Mutations at the interface of a nanobody with translation initiation factor IF-3

The target, translation initiation factor IF-3 from Lactobacillales (possibly a single domain of it), has the sequence: MTHKEQPQQQQDLINDRIRAREVRLITDDGDQGIMPKAEAQAIADEQELDLVLVQANAKPPVAKIMDYGKLRIRLYTI

The starting nanobody has the sequence: EVQLVESGGGLVQAGGSLRLSCVASGITSSLERMAWYRQPPGNERDWVATIYGDRLVYADSVKGRFTVSRDNAKNTLYLQMNSLEPEDTATYYCWDYIRKIWGQGTLVTVSS

In silico complex, binder last:
């Protein structure tokens, strides 16, 4: 098992699959700090975007707000 | 020096309304990243609502009943609480994410 092969990160990275109570939220405006996951999720939802963990192993995990659906569409175009 | 002072708490009957104020002394810019939290008696502090830039977000338990607003000329954040329930009984705190400070809290008691 190497540090690059942690399959649980893929399953728990987005929106309601994020299990952490708190996240460090980073946006285009910079580091918004540590907040409850529910708060970060509400900020993402208000923008009609997704909350995505980009550093799931950080303490607390680091999250960003992005359009995950756009990423899935791009994966299916090959 | 920046201080946050909440006020407007008190005793109110279920179904009633109350408006809380959070005055930010020593701030010369807009209230950009502020939140309301509450701590029910004997419980942990819970998130209530947040101003994030020009966006307003609310915990599910208060959505449709509570409204956050601000008056930058008075350096004041407001929480309008309508249709209050006994479960809303708590000490309410404002929080400034930029300056990392809490207010002193104001007690809201909702009686049945």
């Amino acid at each position: 098992m190497t540090h690059k092969e942690q399959p649980q990160q893929q399953q728990d990275l987005i929106n309601d699959r994020i299990r952490a109570r708190e996240v460090r939220l980073i946006t285009d405006d910079g580091d918004q700090g540590i907040m409850p996951k529910a708060e970060a999720q509400a900020i993402a939802d208000e923008q009609e975007l997704d909350l995505v963990l980009v550093q799931a192993n950080a303490k607390p995990p680091v999250a960003k707000i992005m359009d995950y659906g756009k990423l899935r569409i791009r994966l299916y175009t090959i | 020096e920046v201080q946050l002072v909440e006020s407007g708490g008190g005793l109110v009957q279920a179904g009633g309304s109350l408006r809380l104020s959070c005055v930010a002394s020593g701030i010369t810019s807009s209230l950009e990243r502020m939140a309301w939290y509450r701590q029910p008696p004997g419980n942990e502090r819970d998130w209530v609502a947040t101003i994030y830039g020009d966006r307003l977000v609310y915990a599910d338990s208060v959505k449709g009943r509570f409204t956050v607003s601000r008056d930058n000329a008075k350096n004041t954040l407001y929480l309008q609480m309508n249709s209050l329930e006994p479960e809303d009984t708590a000490t309410y705190y404002c929080w400034d994410y930029i300056r990392k400070i809490w207010g002193q809290g104001t007690l809201v008691t909702v009686s049945s």

Residues are numbered sequentially along each chain, not by an antibody numbering scheme. The site on the target comprises a helical face (A38, E39, A42, I43, E46, Q47), strand residues (Q32, G33, M35, P36) and loop residues (R21, T27, D29, D31). All structures and binding outcomes described here are computational estimates, and none has been measured.

In the starting model, the nanobody's CDR2 lies against the target's helix, CDR1 reaches D29 and Q32, and CDR3 meets E39. The framework also contributes: Y37 rests on the target's P36 and hydrogen bonds to E39, W47 covers A38, E39 and A42, and E44 forms a salt bridge with R21. Each step mutates the nanobody and is compared with the best design so far, initially the starting one.

The first step is T50V in CDR2, where the threonine lies against the target's E39 and hydrogen bonds to it. The variant is predicted to bind far worse, and no reliable complex is obtained. Valine has nearly the shape of threonine but lacks its hydroxyl, so the likely cost is leaving the E39 carboxylate beside a group that cannot donate a hydrogen bond.

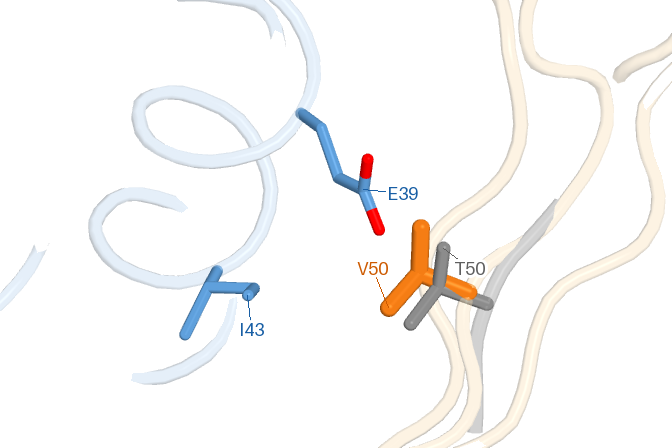
T50V overlaid on the earlier pose, with the old side chain in gray, the new one in orange and the target's E39 and I43 in blue. The close-ups each come from a single predicted structure, whose polar contacts are dashed; a bond that most other predictions lack is treated as absent in the text.

The second step, Y52S/R55K, also falls in CDR2. Y52 hydrogen bonds to the target's T27 and packs against Q32 and I43, while R55 lies along E46 and Q47, forming a salt bridge with E46. Predicted binding is greatly reduced, with no dependable placement on the target. Lysine keeps the charge whereas serine gives up a whole ring, which makes position 52 the likelier cause, although the two are not separated.

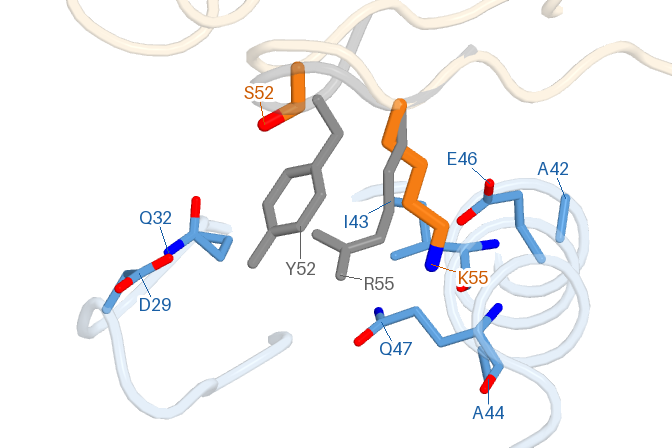
Y52S/R55K overlaid on the earlier pose, near target residues including Q32, I43, E46 and Q47.

The third step, R55Y, replaces that same arginine, the partner of the target's E46, on its own. This variant comes out ahead in the prediction and becomes the best design so far. Tyrosine still lies against E46 and Q47, without the salt bridge. An exposed ion pair often gains little over hydration, and a less flexible, uncharged side chain may cover this part of the helix at lower cost.

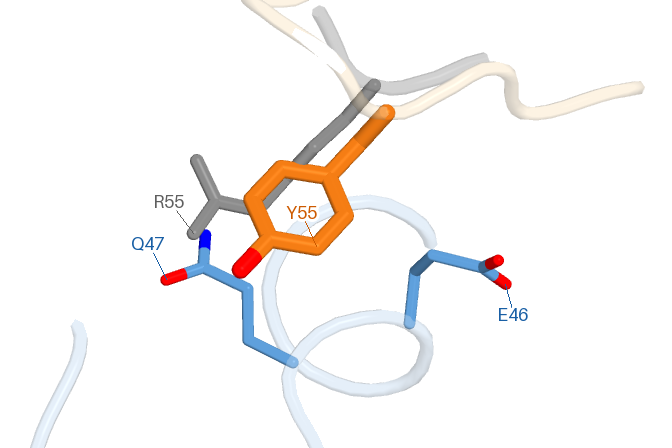
R55Y beside the target's E46 and Q47.

In the fourth step, A35V enlarges a CDR1 alanine that only grazes the target's E39. It scores far below the best design so far, and its pose is uncertain. There may be no room for a branched side chain here, either next to E39 or within the nanobody itself.

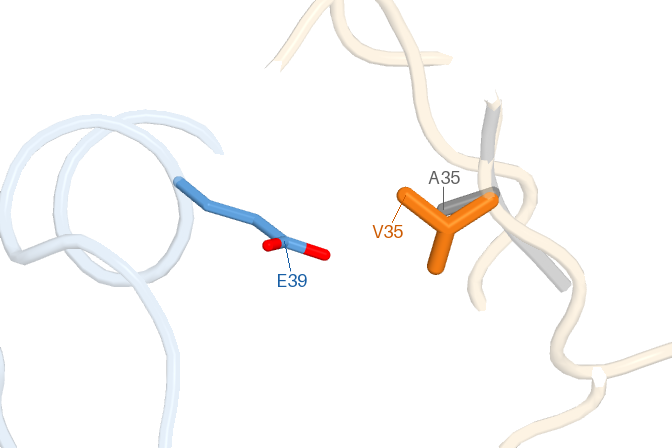
A35V beside the target's E39.

The fifth step, A35I/Y52R, changes the same alanine near the target's E39 and the tyrosine resting on Q32 and I43. The pair is predicted to impair binding severely, and no credible complex emerges. Either could be responsible, since isoleucine is bulkier still than valine and arginine brings a flexible, charged chain to the hydrophobic I43.

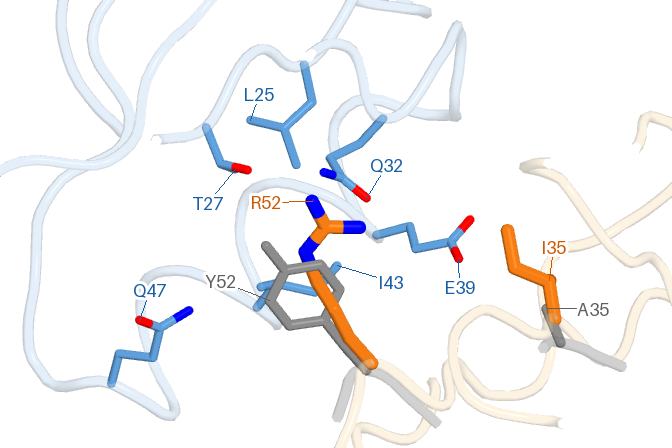
A35I/Y52R overlaid on the earlier pose, near target residues including Q32, E39 and I43.

The sixth step is T50H/L56T in CDR2. T50 hydrogen bonds to the target's E39, and L56 makes only marginal contact with E46. The variant falls far behind in the prediction and cannot be placed with confidence. Histidine can donate a hydrogen bond, but its ring may not fit where the small hydroxyl does. A contribution from L56T cannot be excluded.

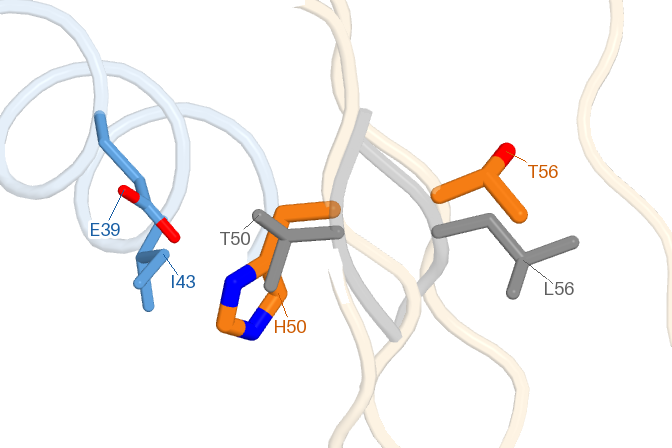
T50H/L56T with the target's E39 and I43.

The seventh step is R33K/Y52F. In CDR1, R33 forms a salt bridge with the target's D29 and a hydrogen bond with Q32, while Y52 rests on Q32 and I43. Predicted binding is improved, and both mutations join R55Y in the best design so far. K33 keeps the salt bridge and packs against Q32, and F52 contacts T27 as well as Q32 and I43. In CDR3, K100 gains a hydrogen bond to the backbone of the target's D31. Retaining charge and ring in slimmer side chains may allow a closer fit, but neither mutation can be credited alone.

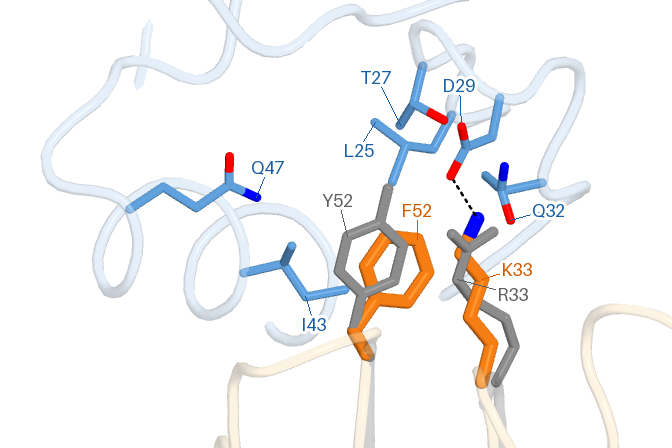
R33K/Y52F among target residues including T27, D29, Q32 and I43.

The eighth step, F52P/Y55D, replaces the ring on the target's T27, Q32 and I43 and the ring on E46 and Q47. The result is predicted to bind much worse and has no trustworthy pose. Proline removes the aromatic surface and may distort CDR2, while aspartate brings a negative charge toward E46, so both are plausible causes.

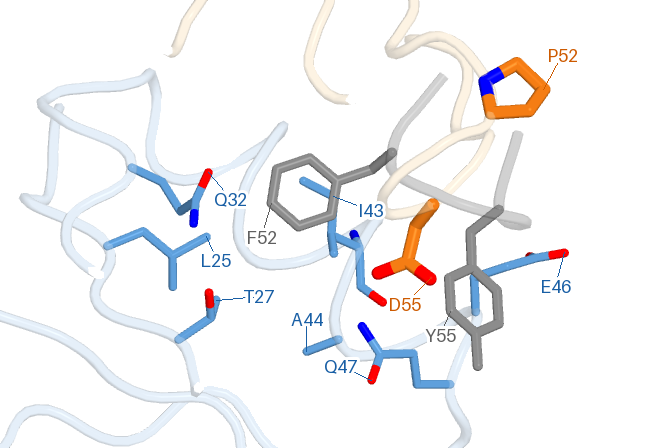
F52P/Y55D overlaid on the earlier pose, near target residues including T27, Q32, I43 and E46.

The ninth step moves to CDR3 with Y97T/I98N. Y97 packs against the target's M35 and hydrogen bonds to E39, whereas I98 has no persistent contact. The variant scores above the best design so far and replaces it. T97 now rests on the target's Q32, N98 brushes the same residue, and the nanobody's T50 regains its packing against E39. The tyrosine's hydrogen bond thus appears dispensable. A less bulky loop may let the surfaces settle together, though the share of each mutation is unknown.

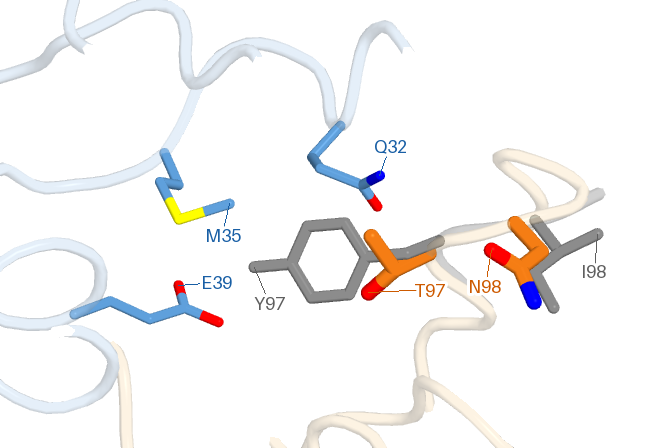
Y97T/I98N with the target's Q32, M35 and E39.

The tenth step, F52L, exchanges the ring lying on the target's T27, Q32 and I43 for an aliphatic side chain. Predicted binding is sharply reduced. Leucine reaches only I43, and the nanobody's K33 and T97 both lose their packing against Q32. Hydrophobicity alone seems insufficient: the broad, flat ring probably spans these residues and holds the neighboring loops in position.

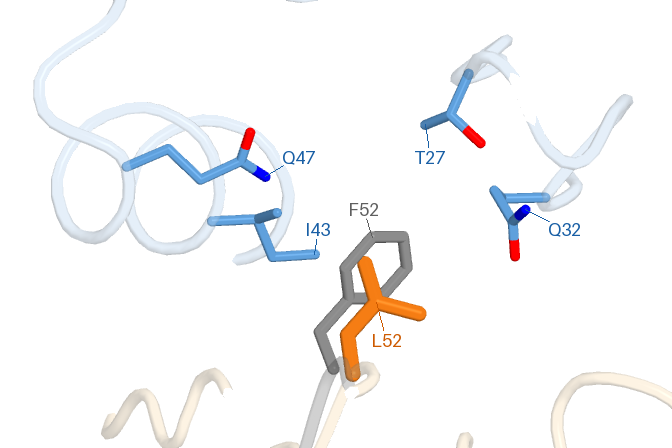
F52L with the target's T27, Q32, I43 and Q47.

The eleventh step, Y55I, makes a similar exchange at the tyrosine on the target's E46 and Q47. Predicted binding is essentially unchanged, so the tyrosine stays. Isoleucine covers the same residues, suggesting that this position needs no aromatic ring.

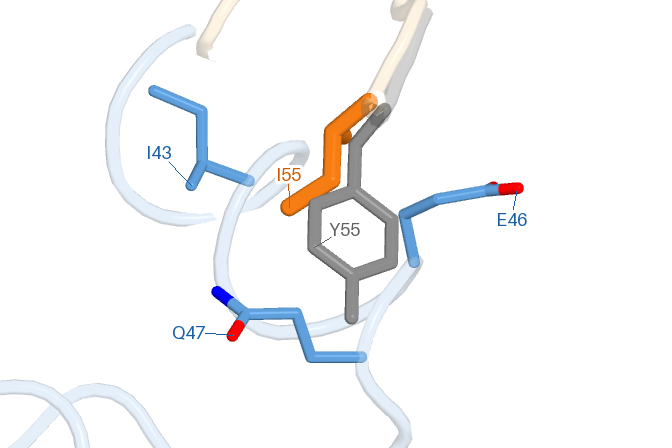
Y55I with the target's I43, E46 and Q47.

The twelfth step is T97L/K100R, at the threonine on the target's Q32 and the lysine bonded to the D31 backbone. The variant scores about level with the best design so far and is not retained. R100 preserves the hydrogen bond, as suits another donor, while L97 only skims M35 and E39. The packing of T97 against Q32 is therefore probably not essential.

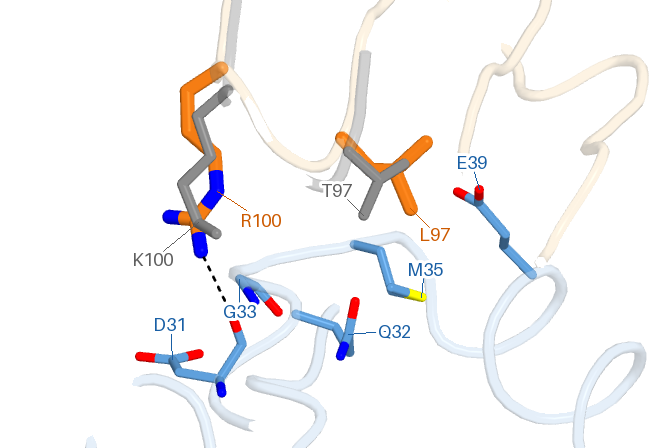
T97L/K100R with the target's D31, Q32, G33, M35 and E39.

In the thirteenth step, Y55T/L56V shrinks the residue on the target's E46 and Q47 and its neighbor at the edge of E46. The pair comes out neither ahead nor behind in the prediction and is set aside. T55 packs against I43, E46 and Q47 and hydrogen bonds to Q47, while V56 remains peripheral. The added contacts bring no evident gain, perhaps because they merely offset the lost ring.

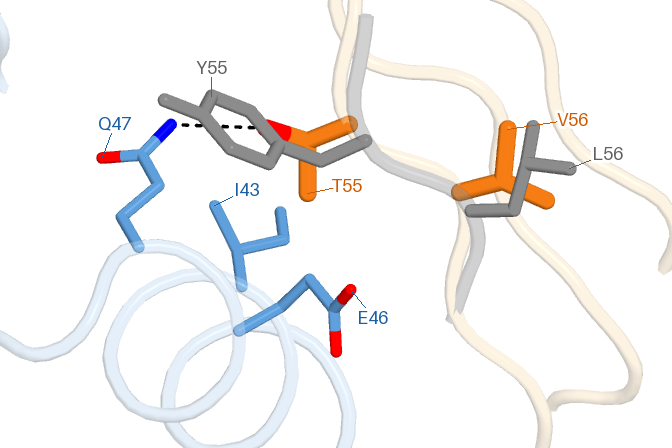
Y55T/L56V with the target's I43, E46 and Q47.

The fourteenth step, Y55D/V57L, changes that tyrosine again, along with the CDR2 valine that sits on the target's A42, I43 and E46. This variant is predicted to bind worse. L57 keeps the valine's contacts, but D55 loses Q47 and places its carboxylate near that of E46. Repulsion is the likely explanation, given that uncharged residues are tolerated at 55, although the larger leucine may contribute.

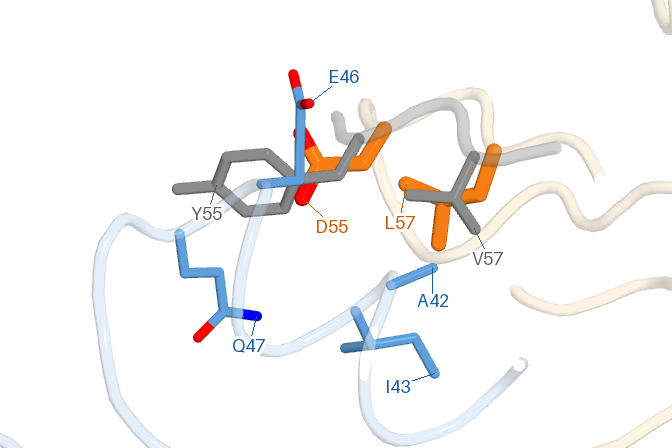
Y55D/V57L with the target's A42, I43, E46 and Q47.

The fifteenth step is E32R/V57M. The nanobody's E32, in CDR1, lies near the like-charged D29 of the target, and V57 rests on A42, I43 and E46. The variant scores far below the best design so far. R32 makes no lasting contact, so reversing the charge yields no salt bridge. M57 touches the same residues as valine, and K33 gains a hydrogen bond to the target's Q32. These contacts do not explain the loss.

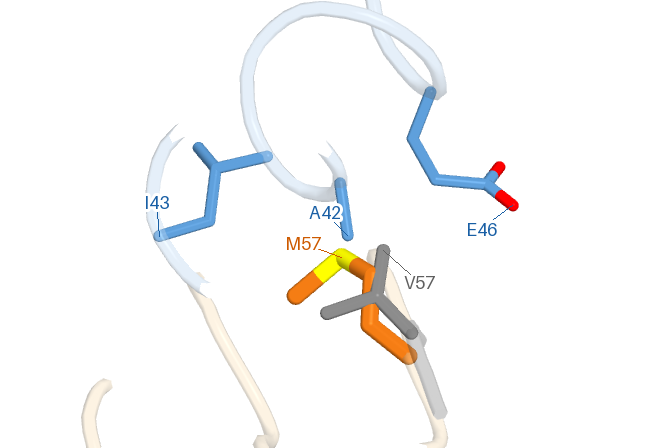
V57M with the target's A42, I43 and E46.

The sixteenth step, Y55I/K100Q, alters the tyrosine on the target's E46 and Q47 and the lysine that bonds to the D31 backbone. Predicted binding stays about the same, and neither mutation is kept. I55 packs as it did alone, while Q100 loses the hydrogen bond and only grazes Q32 and G33. That bond appears to matter little.

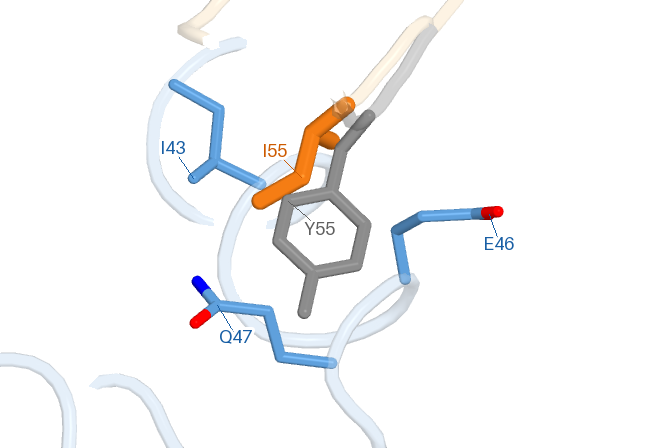
Y55I with the target's I43, E46 and Q47.

The seventeenth step combines A35V/F52L, at the alanine bordering the target's E39 and the ring on T27, Q32 and I43. The combination comes out far behind in the prediction. V35 still hardly contacts E39, and L52 reaches Q32 and I43 but not T27. K33 trades its D29 salt bridge and Q32 packing for a hydrogen bond to Q32. Each mutation was unfavorable alone, and the smaller leucine evidently does not compensate for the larger valine.

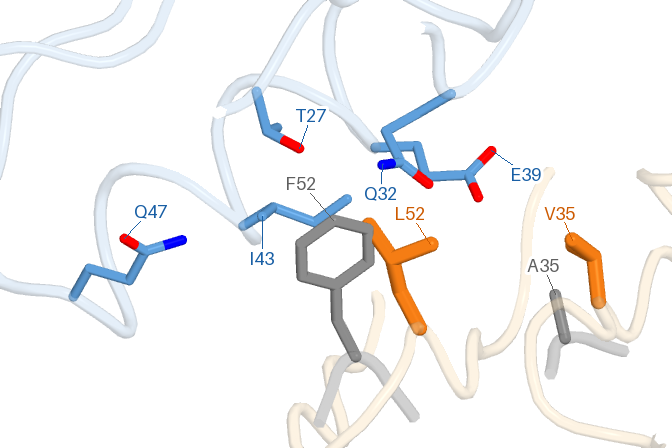
A35V/F52L with the target's T27, Q32, E39, I43 and Q47.

The eighteenth step, F52Y/V57Y, replaces the phenylalanine on the target's T27, Q32 and I43 and the valine on A42, I43 and E46. It is predicted to impair binding greatly, leaving no well-defined pose. Since earlier designs accommodate Y52, the likelier problem is a tyrosine too large for the space against the helix at 57, though the two rings may also crowd each other.

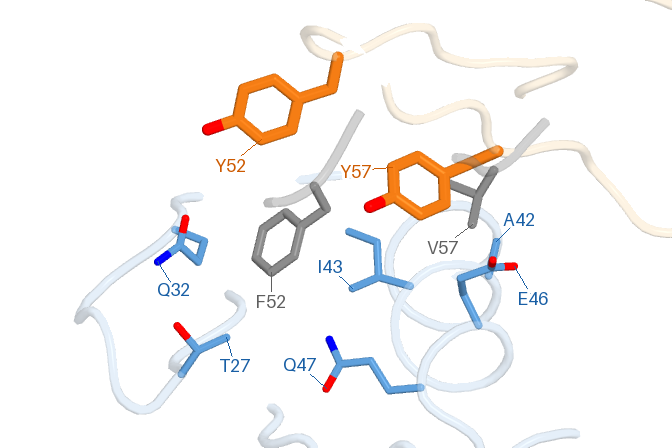
F52Y/V57Y among target residues including T27, A42, I43 and E46.

The best design overall is the one from the ninth step, carrying R33K/Y52F/R55Y/Y97T/I98N. It is predicted to bind far better than the starting nanobody, and its interface is modelled with confidence.

Its sequence is: EVQLVESGGGLVQAGGSLRLSCVASGITSSLEKMAWYRQPPGNERDWVATIFGDYLVYADSVKGRFTVSRDNAKNTLYLQMNSLEPEDTATYYCWDTNRKIWGQGTLVTVSS

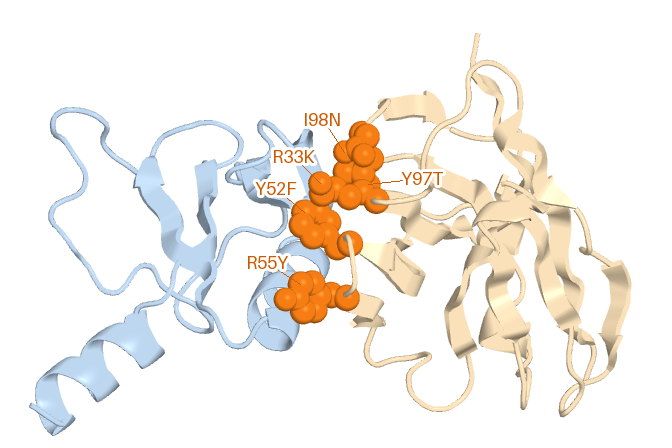
The final complex, with the target in pale blue, the nanobody in pale orange and the side chains that differ from the start as orange spheres.

For this target, the predictions favor an aromatic ring at nanobody position 52, with phenylalanine spanning the target's T27, Q32 and I43, and a small hydrogen bond donor, threonine, at 50 facing E39. Alanine is preferred at 35. Valine suits 57, against A42, I43 and E46, although the larger residues that fare worse there were all paired with other mutations. The best design also keeps a positive charge at 33 opposite D29, and the framework's Y37 and W47 over P36 and the helix, though the need for these was not tested.

Position 55 accepts uncharged side chains of varied size against E46 and Q47, and 97 and 100 tolerate some change, with the less bulky T97/N98 pair favored over the original in CDR3. The predictions argue against losing the ring at 52, removing the hydroxyl or adding bulk at 50, enlarging 35, and placing an acidic residue beside the target's E46. They also give no support to adding positive charge simply because the site is acidic.